# Designing a minibinder against a VRR-NUC domain protein

The target was a VRR-NUC domain protein from Bacillota.

Target sequence: MPRVKESEIEARLVRGVKALGGVAYKFVSPGNVGVPDRVVVLPGGRVIFVELKAEGGRLSPMQRQQLARLRRLGADACEVKSETGVARFLEECCNRLEGGDAQ

Starting binder sequence: HSPKEREDRRQDEKLIEQVAKRLMRMEDLLEEIKRLGKGNKRRKAAQKEMAKVIKEIRPLVGKLKNKSLARKYRNFLNKEEREMNQ

Predicted structure:
């Protein structure tokens, strides 16, 4: 079975975030190598930086450094790998949307 | 996490993957519907196919243990279904 391409992983993330009422913008920071691929903004203003990887993909040293830097500054920043990673991410996003109202 | 909770999460992750794949197909059909003019035979065919895809997604959503997620998917499907019929 062919591996799912990173572009499809990205499309699944974008569409899944839309279904939760959010947006996943492409993130670009000229001159700053390795910044995460996407900025996810959820209803309520929660912001998550996301580095996307297909199955078998690895973070470059610069990508790892950028994620670590963002986390050290207190931002939500994560790697989302493969279709399984997207599913976990979307479920976690949904849980966080309902966090203040967990019954 | 208990063994039951781990199994529920694993089942939900698999369902979310299945839903995500079909949401992509559903959105592609909606884009085609919006591009085509009303009365076009191809638009009507795309509407019928999109309705079919939605019928495939709804039972998957109904199996989710995460009820909050199921509700959000259901609301999104209802919105998209209304949009395709405009």
């Amino acid at each position: 079975m062919p591996r799912v391409k990173e572009s499809e992983i990205e499309a699944r993330l974008v569409r899944g975030v839309k279904a939760l009422g959010g947006v996943a913008y492409k993130f670009v920071s000229p001159g700053n190598v390795g910044v995460p691929d996407r900025v996810v903004v959820l209803p309520g203003g929660r912001v998550i930086f996301v580095e996307l990887k297909a199955e078998g993909g690895r973070l470059s040293p610069m990508q790892r450094q950028q994620l670590a830097r963002l986390r050290r500054l207190g931002a939500d920043a994560c790697e989302v790998k493969s279709e399984t990673g997207v599913a976990r991410f979307l479920e976690e996003c949904c849980n966080r949307l309902e966090g203040g109202d967990a019954q | 996490h208990s063994p039951k909770e781990r199994e529920d999460r694993r089942q939900d992750e698999k369902l979310i993957e299945q839903v995500a794949k079909r949401l992509m197909r559903m959105e592609d059909l909606l884009e085609e519907i919006k591009r085509l003019g009303k009365g076009n035979k191809r638009r009507k065919a795309a509407q019928k196919e999109m309705a079919k895809v939605i019928k495939e997604i709804r039972p998957l959503v109904g199996k989710l243990k995460n009820k909050s997620l199921a509700r959000k998917y259901r609301n999104f499907l209802n919105k998209e279904e209304r949009e395709m019929n405009q």

Every structure and every effect on binding described here was computed by a model that predicts complexes and rates their interfaces; none was measured.

1. The first design carried Lys72Gln, in the binder's third helix. Lys72 lay against the target's Leu20, Cys94 and Leu97 and formed a salt bridge with its Glu98. The mutation was predicted to weaken binding greatly, so the starting design stayed. The model could not place the variant reliably. Glutamine is shorter than lysine and uncharged, so it may have given up both nonpolar contact and electrostatic attraction.

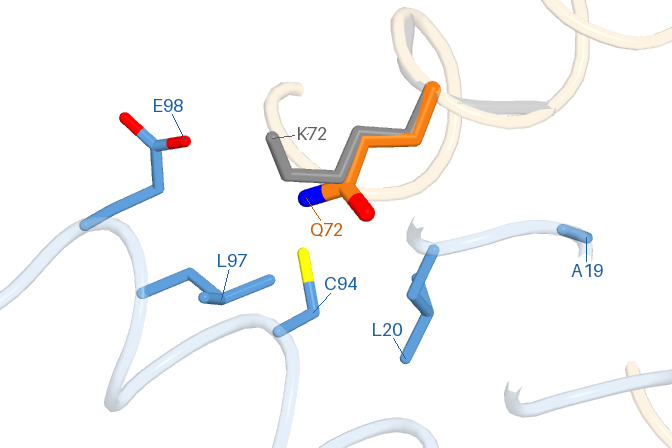
Lys72Gln overlaid on the earlier design's pose, with the old side chain in gray, the new one in orange, and target residues including Leu20, Cys94, Leu97 and Glu98 in blue. Throughout, dashed lines are the polar contacts of just the one model drawn; only those that persist from model to model count as bonds in the text.

2. Lys72Trp put a large aromatic ring in place of the same lysine, beside the target's Leu20 and Leu97. Predicted binding fell sharply, and no dependable complex emerged. Although these neighbors are hydrophobic, a rigid, neutral ring probably could not follow the path of a slender, flexible lysine.

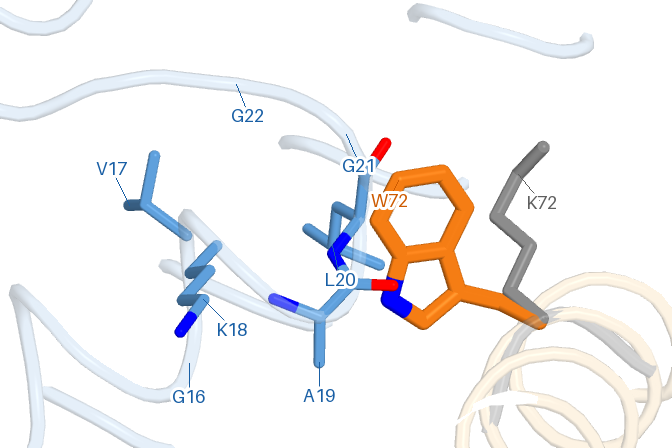
Lys72Trp overlaid on the earlier design's pose, with target residues Gly16 through Gly22.

3. Further along the third helix, Phe76 rested on the target's Lys18 and Ala19. Phe76Ser was predicted to be very harmful. The binder's position became uncertain, plausibly because a small, polar serine could not cover the alanine methyl group and the lysine's hydrocarbon stem as the ring had.

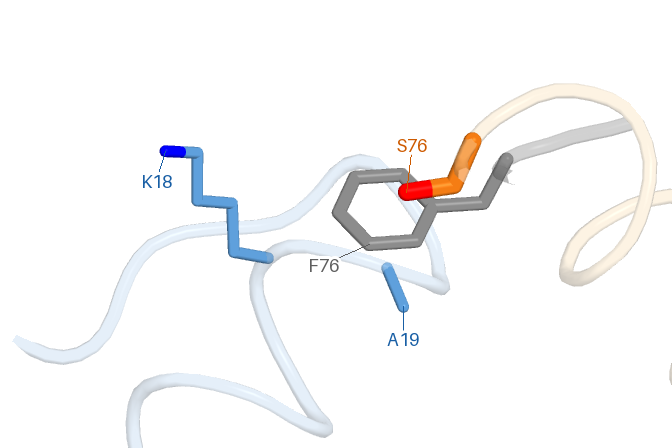
Phe76Ser beside target residues Lys18 and Ala19.

4. Leu23His altered a residue in the binder's first helix that only grazed the target's Ala19. It was predicted to diminish binding severely, and it left no trustworthy complex to inspect. So slight a contact does not explain the loss. Leucine may have supported the packing of the binder's own helices, a role less suited to polar histidine.

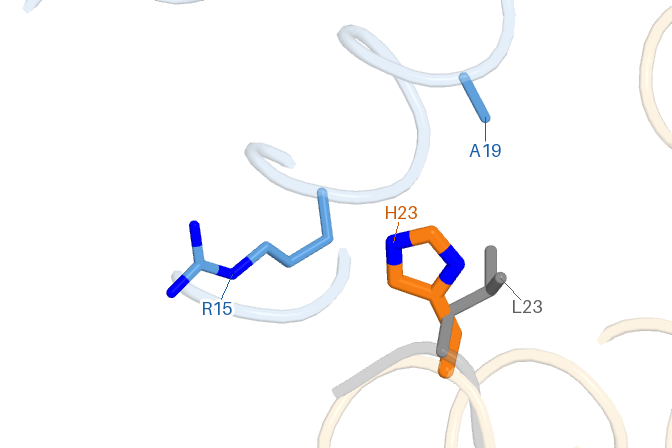
Leu23His superimposed on the earlier design's pose, near target residues Arg15 and Ala19.

5. Ile16Val removed one carbon from a first-helix side chain that sat against the target's Ala87 and Glu91. The mutation was predicted to weaken binding, and the model was unsure how the partners met. Valine keeps the branched, hydrophobic character of isoleucine, which suggests that reach mattered here.

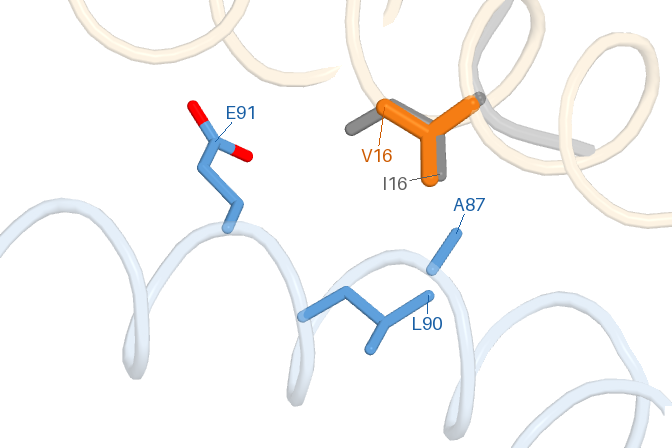
Ile16Val with target residues Ala87, Leu90 and Glu91.

6. In the loop before the binder's third helix, Asn66 made a hydrogen bond to the target's Asn95. Asn66Leu was predicted to be highly harmful, with no well-defined binding arrangement. Leucine is similar in size, but its side chain cannot form hydrogen bonds, so the loss of that polar link was a likely cause. The loop's shape may also have depended on asparagine.

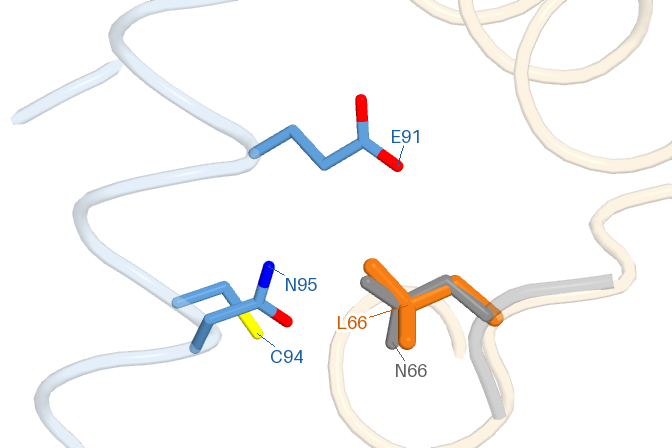
Asn66Leu with target residues Glu91, Cys94 and Asn95.

7. Phe76Val exchanged the ring that covered the target's Lys18 and Ala19 for a compact hydrophobic side chain. The model predicted much weaker binding and could not settle on a placement. Taken with the serine result, this suggested that position 76 needed the size or flat face of the ring as well as its nonpolar character.

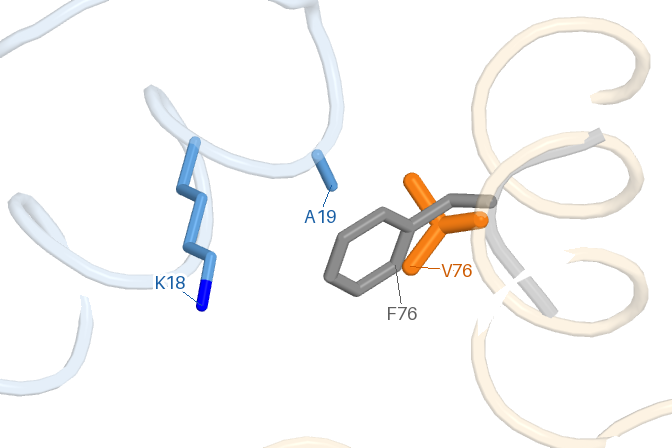
Phe76Val overlaid on the earlier design's pose, beside target residues Lys18 and Ala19.

8. Ser68Glu introduced a negative charge near the start of the third helix, where serine touched the target's Glu98 and hydrogen-bonded to it. This design was predicted to diminish binding. Its contacts could not be read with confidence, but repulsion between the new glutamate and Glu98 was a reasonable explanation.

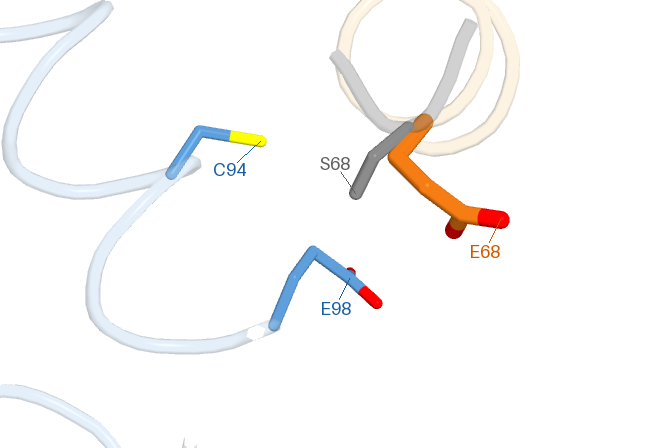
Ser68Glu with target residues Cys94 and Glu98.

9. Leu23Lys placed a long, positively charged side chain where leucine had brushed the target's Ala19. A large loss of binding was predicted, and the complex was poorly defined. Like histidine, lysine may have disturbed hydrophobic packing around this position, and its charge could also have been unwelcome near the target's Arg15.

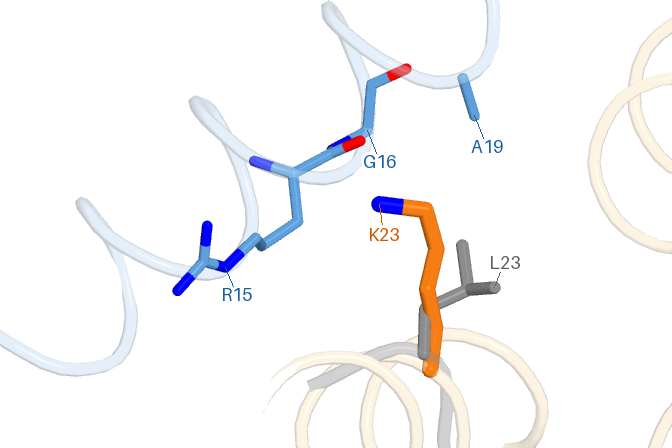
Leu23Lys superimposed on the earlier design's pose, with target residues Arg15, Gly16 and Ala19.

10. Tyr73, in the binder's third helix, leaned on the target's Ala19. Tyr73Ile was predicted to weaken binding drastically, and the model found no convincing way to seat the binder. Isoleucine branches close to the backbone and probably could not fill the space occupied by the aromatic ring.

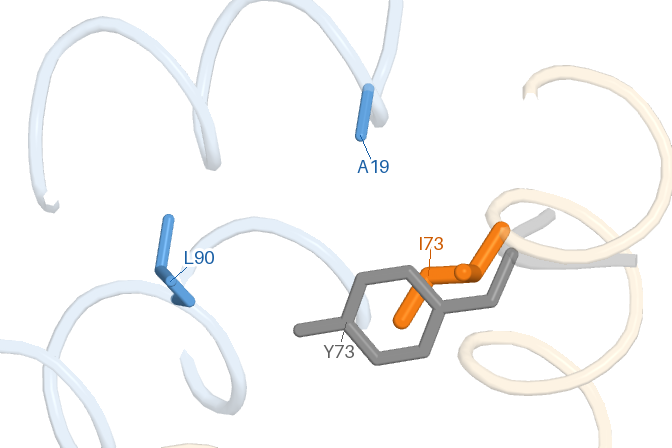
Tyr73Ile with target residues Ala19 and Leu90.

11. Ser68Asp swapped the serine that hydrogen-bonded to the target's Glu98 for a short acidic residue. It was predicted to be very harmful and yielded no reliable structure of the complex. As with glutamate, like charges probably repelled, and the shorter aspartate would have had less freedom to turn away.

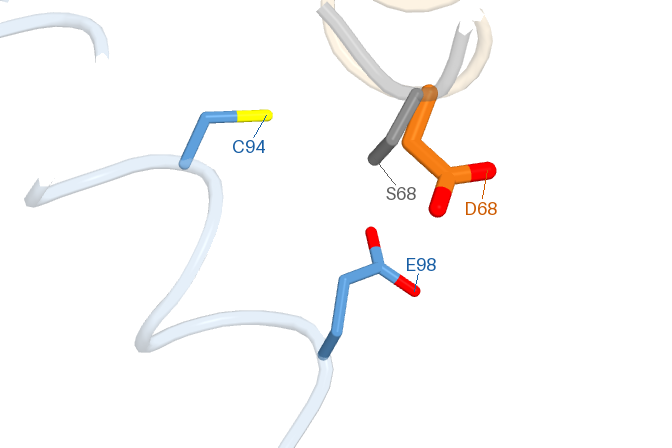
Ser68Asp with target residues Cys94 and Glu98.

12. Ser68Tyr kept a hydroxyl group at the position facing the target's Glu98, but mounted it on a bulky ring. The mutation was predicted to diminish binding, leaving the starting sequence as the best design so far. The new contacts were uncertain. The rigid ring may have carried its hydroxyl too far out to replace the serine's hydrogen bond.

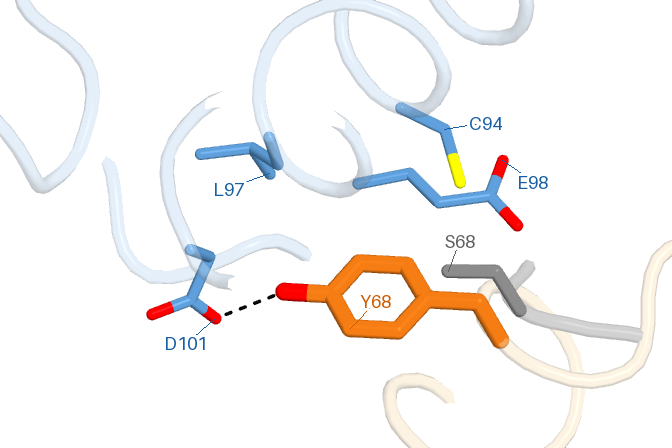
Ser68Tyr with target residues Cys94, Leu97, Glu98 and Asp101.

13. Ser68Lys replaced the same serine, the partner of the target's Glu98, with a flexible, positively charged residue. It was predicted to boost binding greatly, and this became the best design so far. Lys68 lay against the target's Cys94 and hydrogen-bonded to the backbone of Cys94 and Leu97. Elsewhere, the binder's Ile16 gained contact with the target's Leu90, while the binder's Lys72 lost contact with Cys94. No salt bridge from Lys68 to Glu98 appeared. The likely benefit was that lysine reached the end of a target helix, where exposed backbone carbonyls welcome a positive hydrogen-bond donor, something glutamate, aspartate and tyrosine could not supply.

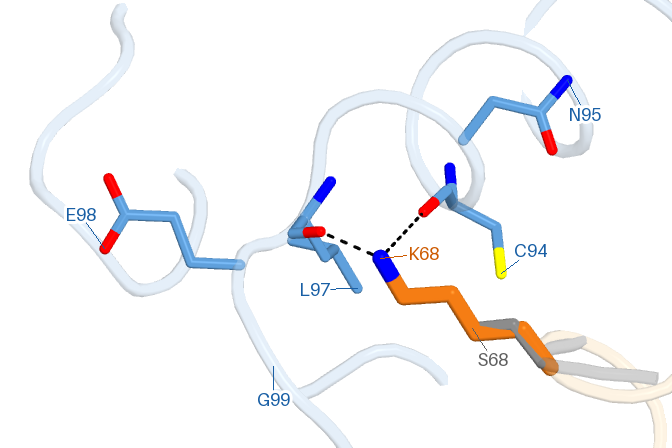
Ser68Lys with target residues Cys94, Asn95, Leu97, Glu98 and Gly99.

14. With Lys68 in place, Tyr73Phe removed the hydroxyl from the ring that rested on the target's Ala19. The model predicted stronger binding, and the mutation was carried forward. Phe73 still touched Ala19, so the contacts alone did not explain the gain. Together with the isoleucine result, it suggested a site that suited an aromatic ring but offered little reward for burying a polar group.

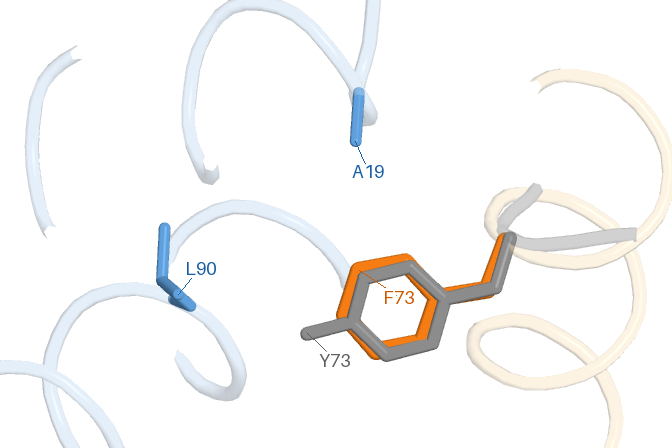
Tyr73Phe with target residues Ala19 and Leu90.

15. Met24Val shortened a first-helix residue that, in the best design so far, contacted the target's Glu8 and Ala11. This mutation was predicted to be helpful and was kept alongside Lys68 and Phe73. Val24 no longer reached Glu8 but nestled against the target's Ala11, Arg12 and Arg15. Its compact shape may have fitted more snugly among the alanine and the hydrocarbon stems of the arginines.

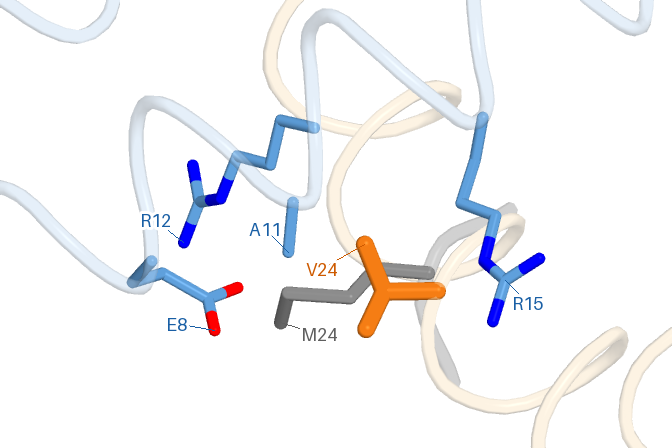
Met24Val with target residues Glu8, Ala11, Arg12 and Arg15.

16. Glu17Gln neutralized a first-helix glutamate that touched the target's Glu83 and Thr84, hydrogen-bonding to the threonine while sitting close to the like charge of Glu83. It was predicted to be harmless, leaving binding about the same, and was not kept. Gln17 retained the hydrogen bond and the contact with Glu83, but no longer packed against Thr84. Either the repulsion had cost little, or the lost packing offset its removal.

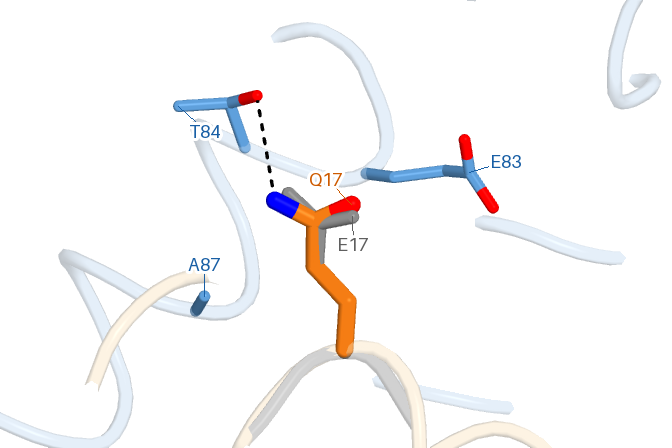
Glu17Gln with target residues Glu83, Thr84 and Ala87.

The best design overall combined Ser68Lys, Tyr73Phe and Met24Val, and was predicted, with a confidently modelled interface, to bind far better than the start.

Final binder sequence: HSPKEREDRRQDEKLIEQVAKRLVRMEDLLEEIKRLGKGNKRRKAAQKEMAKVIKEIRPLVGKLKNKKLARKFRNFLNKEEREMNQ

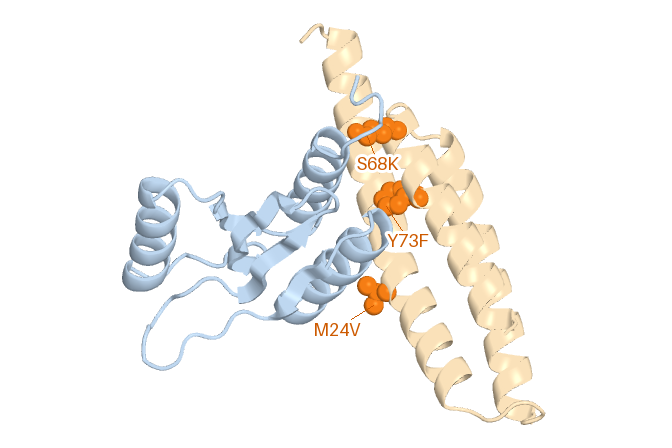
The whole final complex, with the target in pale blue, the binder in pale orange, and the side chains from Met24Val, Ser68Lys and Tyr73Phe as orange spheres.

Against this target, the predictions favored lysine at binder positions 68 and 72, the former bonding to the target backbone at Cys94 and Leu97 and the latter lying across the target's Leu20 and Leu97. They favored phenylalanine at binder positions 73 and 76, over the target's Ala19, and a hydrogen-bonding asparagine at 66, facing its Glu91 and Asn95. Along the binder's first helix, they preferred the reach of isoleucine at 16, a nonpolar leucine at 23 and a compact valine at 24, while position 17 accepted glutamate or glutamine.

The predictions argued against acidic residues or tyrosine at 68, glutamine or tryptophan at 72, and smaller nonaromatic residues at 73 or 76. They also disfavored leucine at 66, a shorter side chain at 16, and polar or charged residues at 23, even though that position hardly met the target at the start.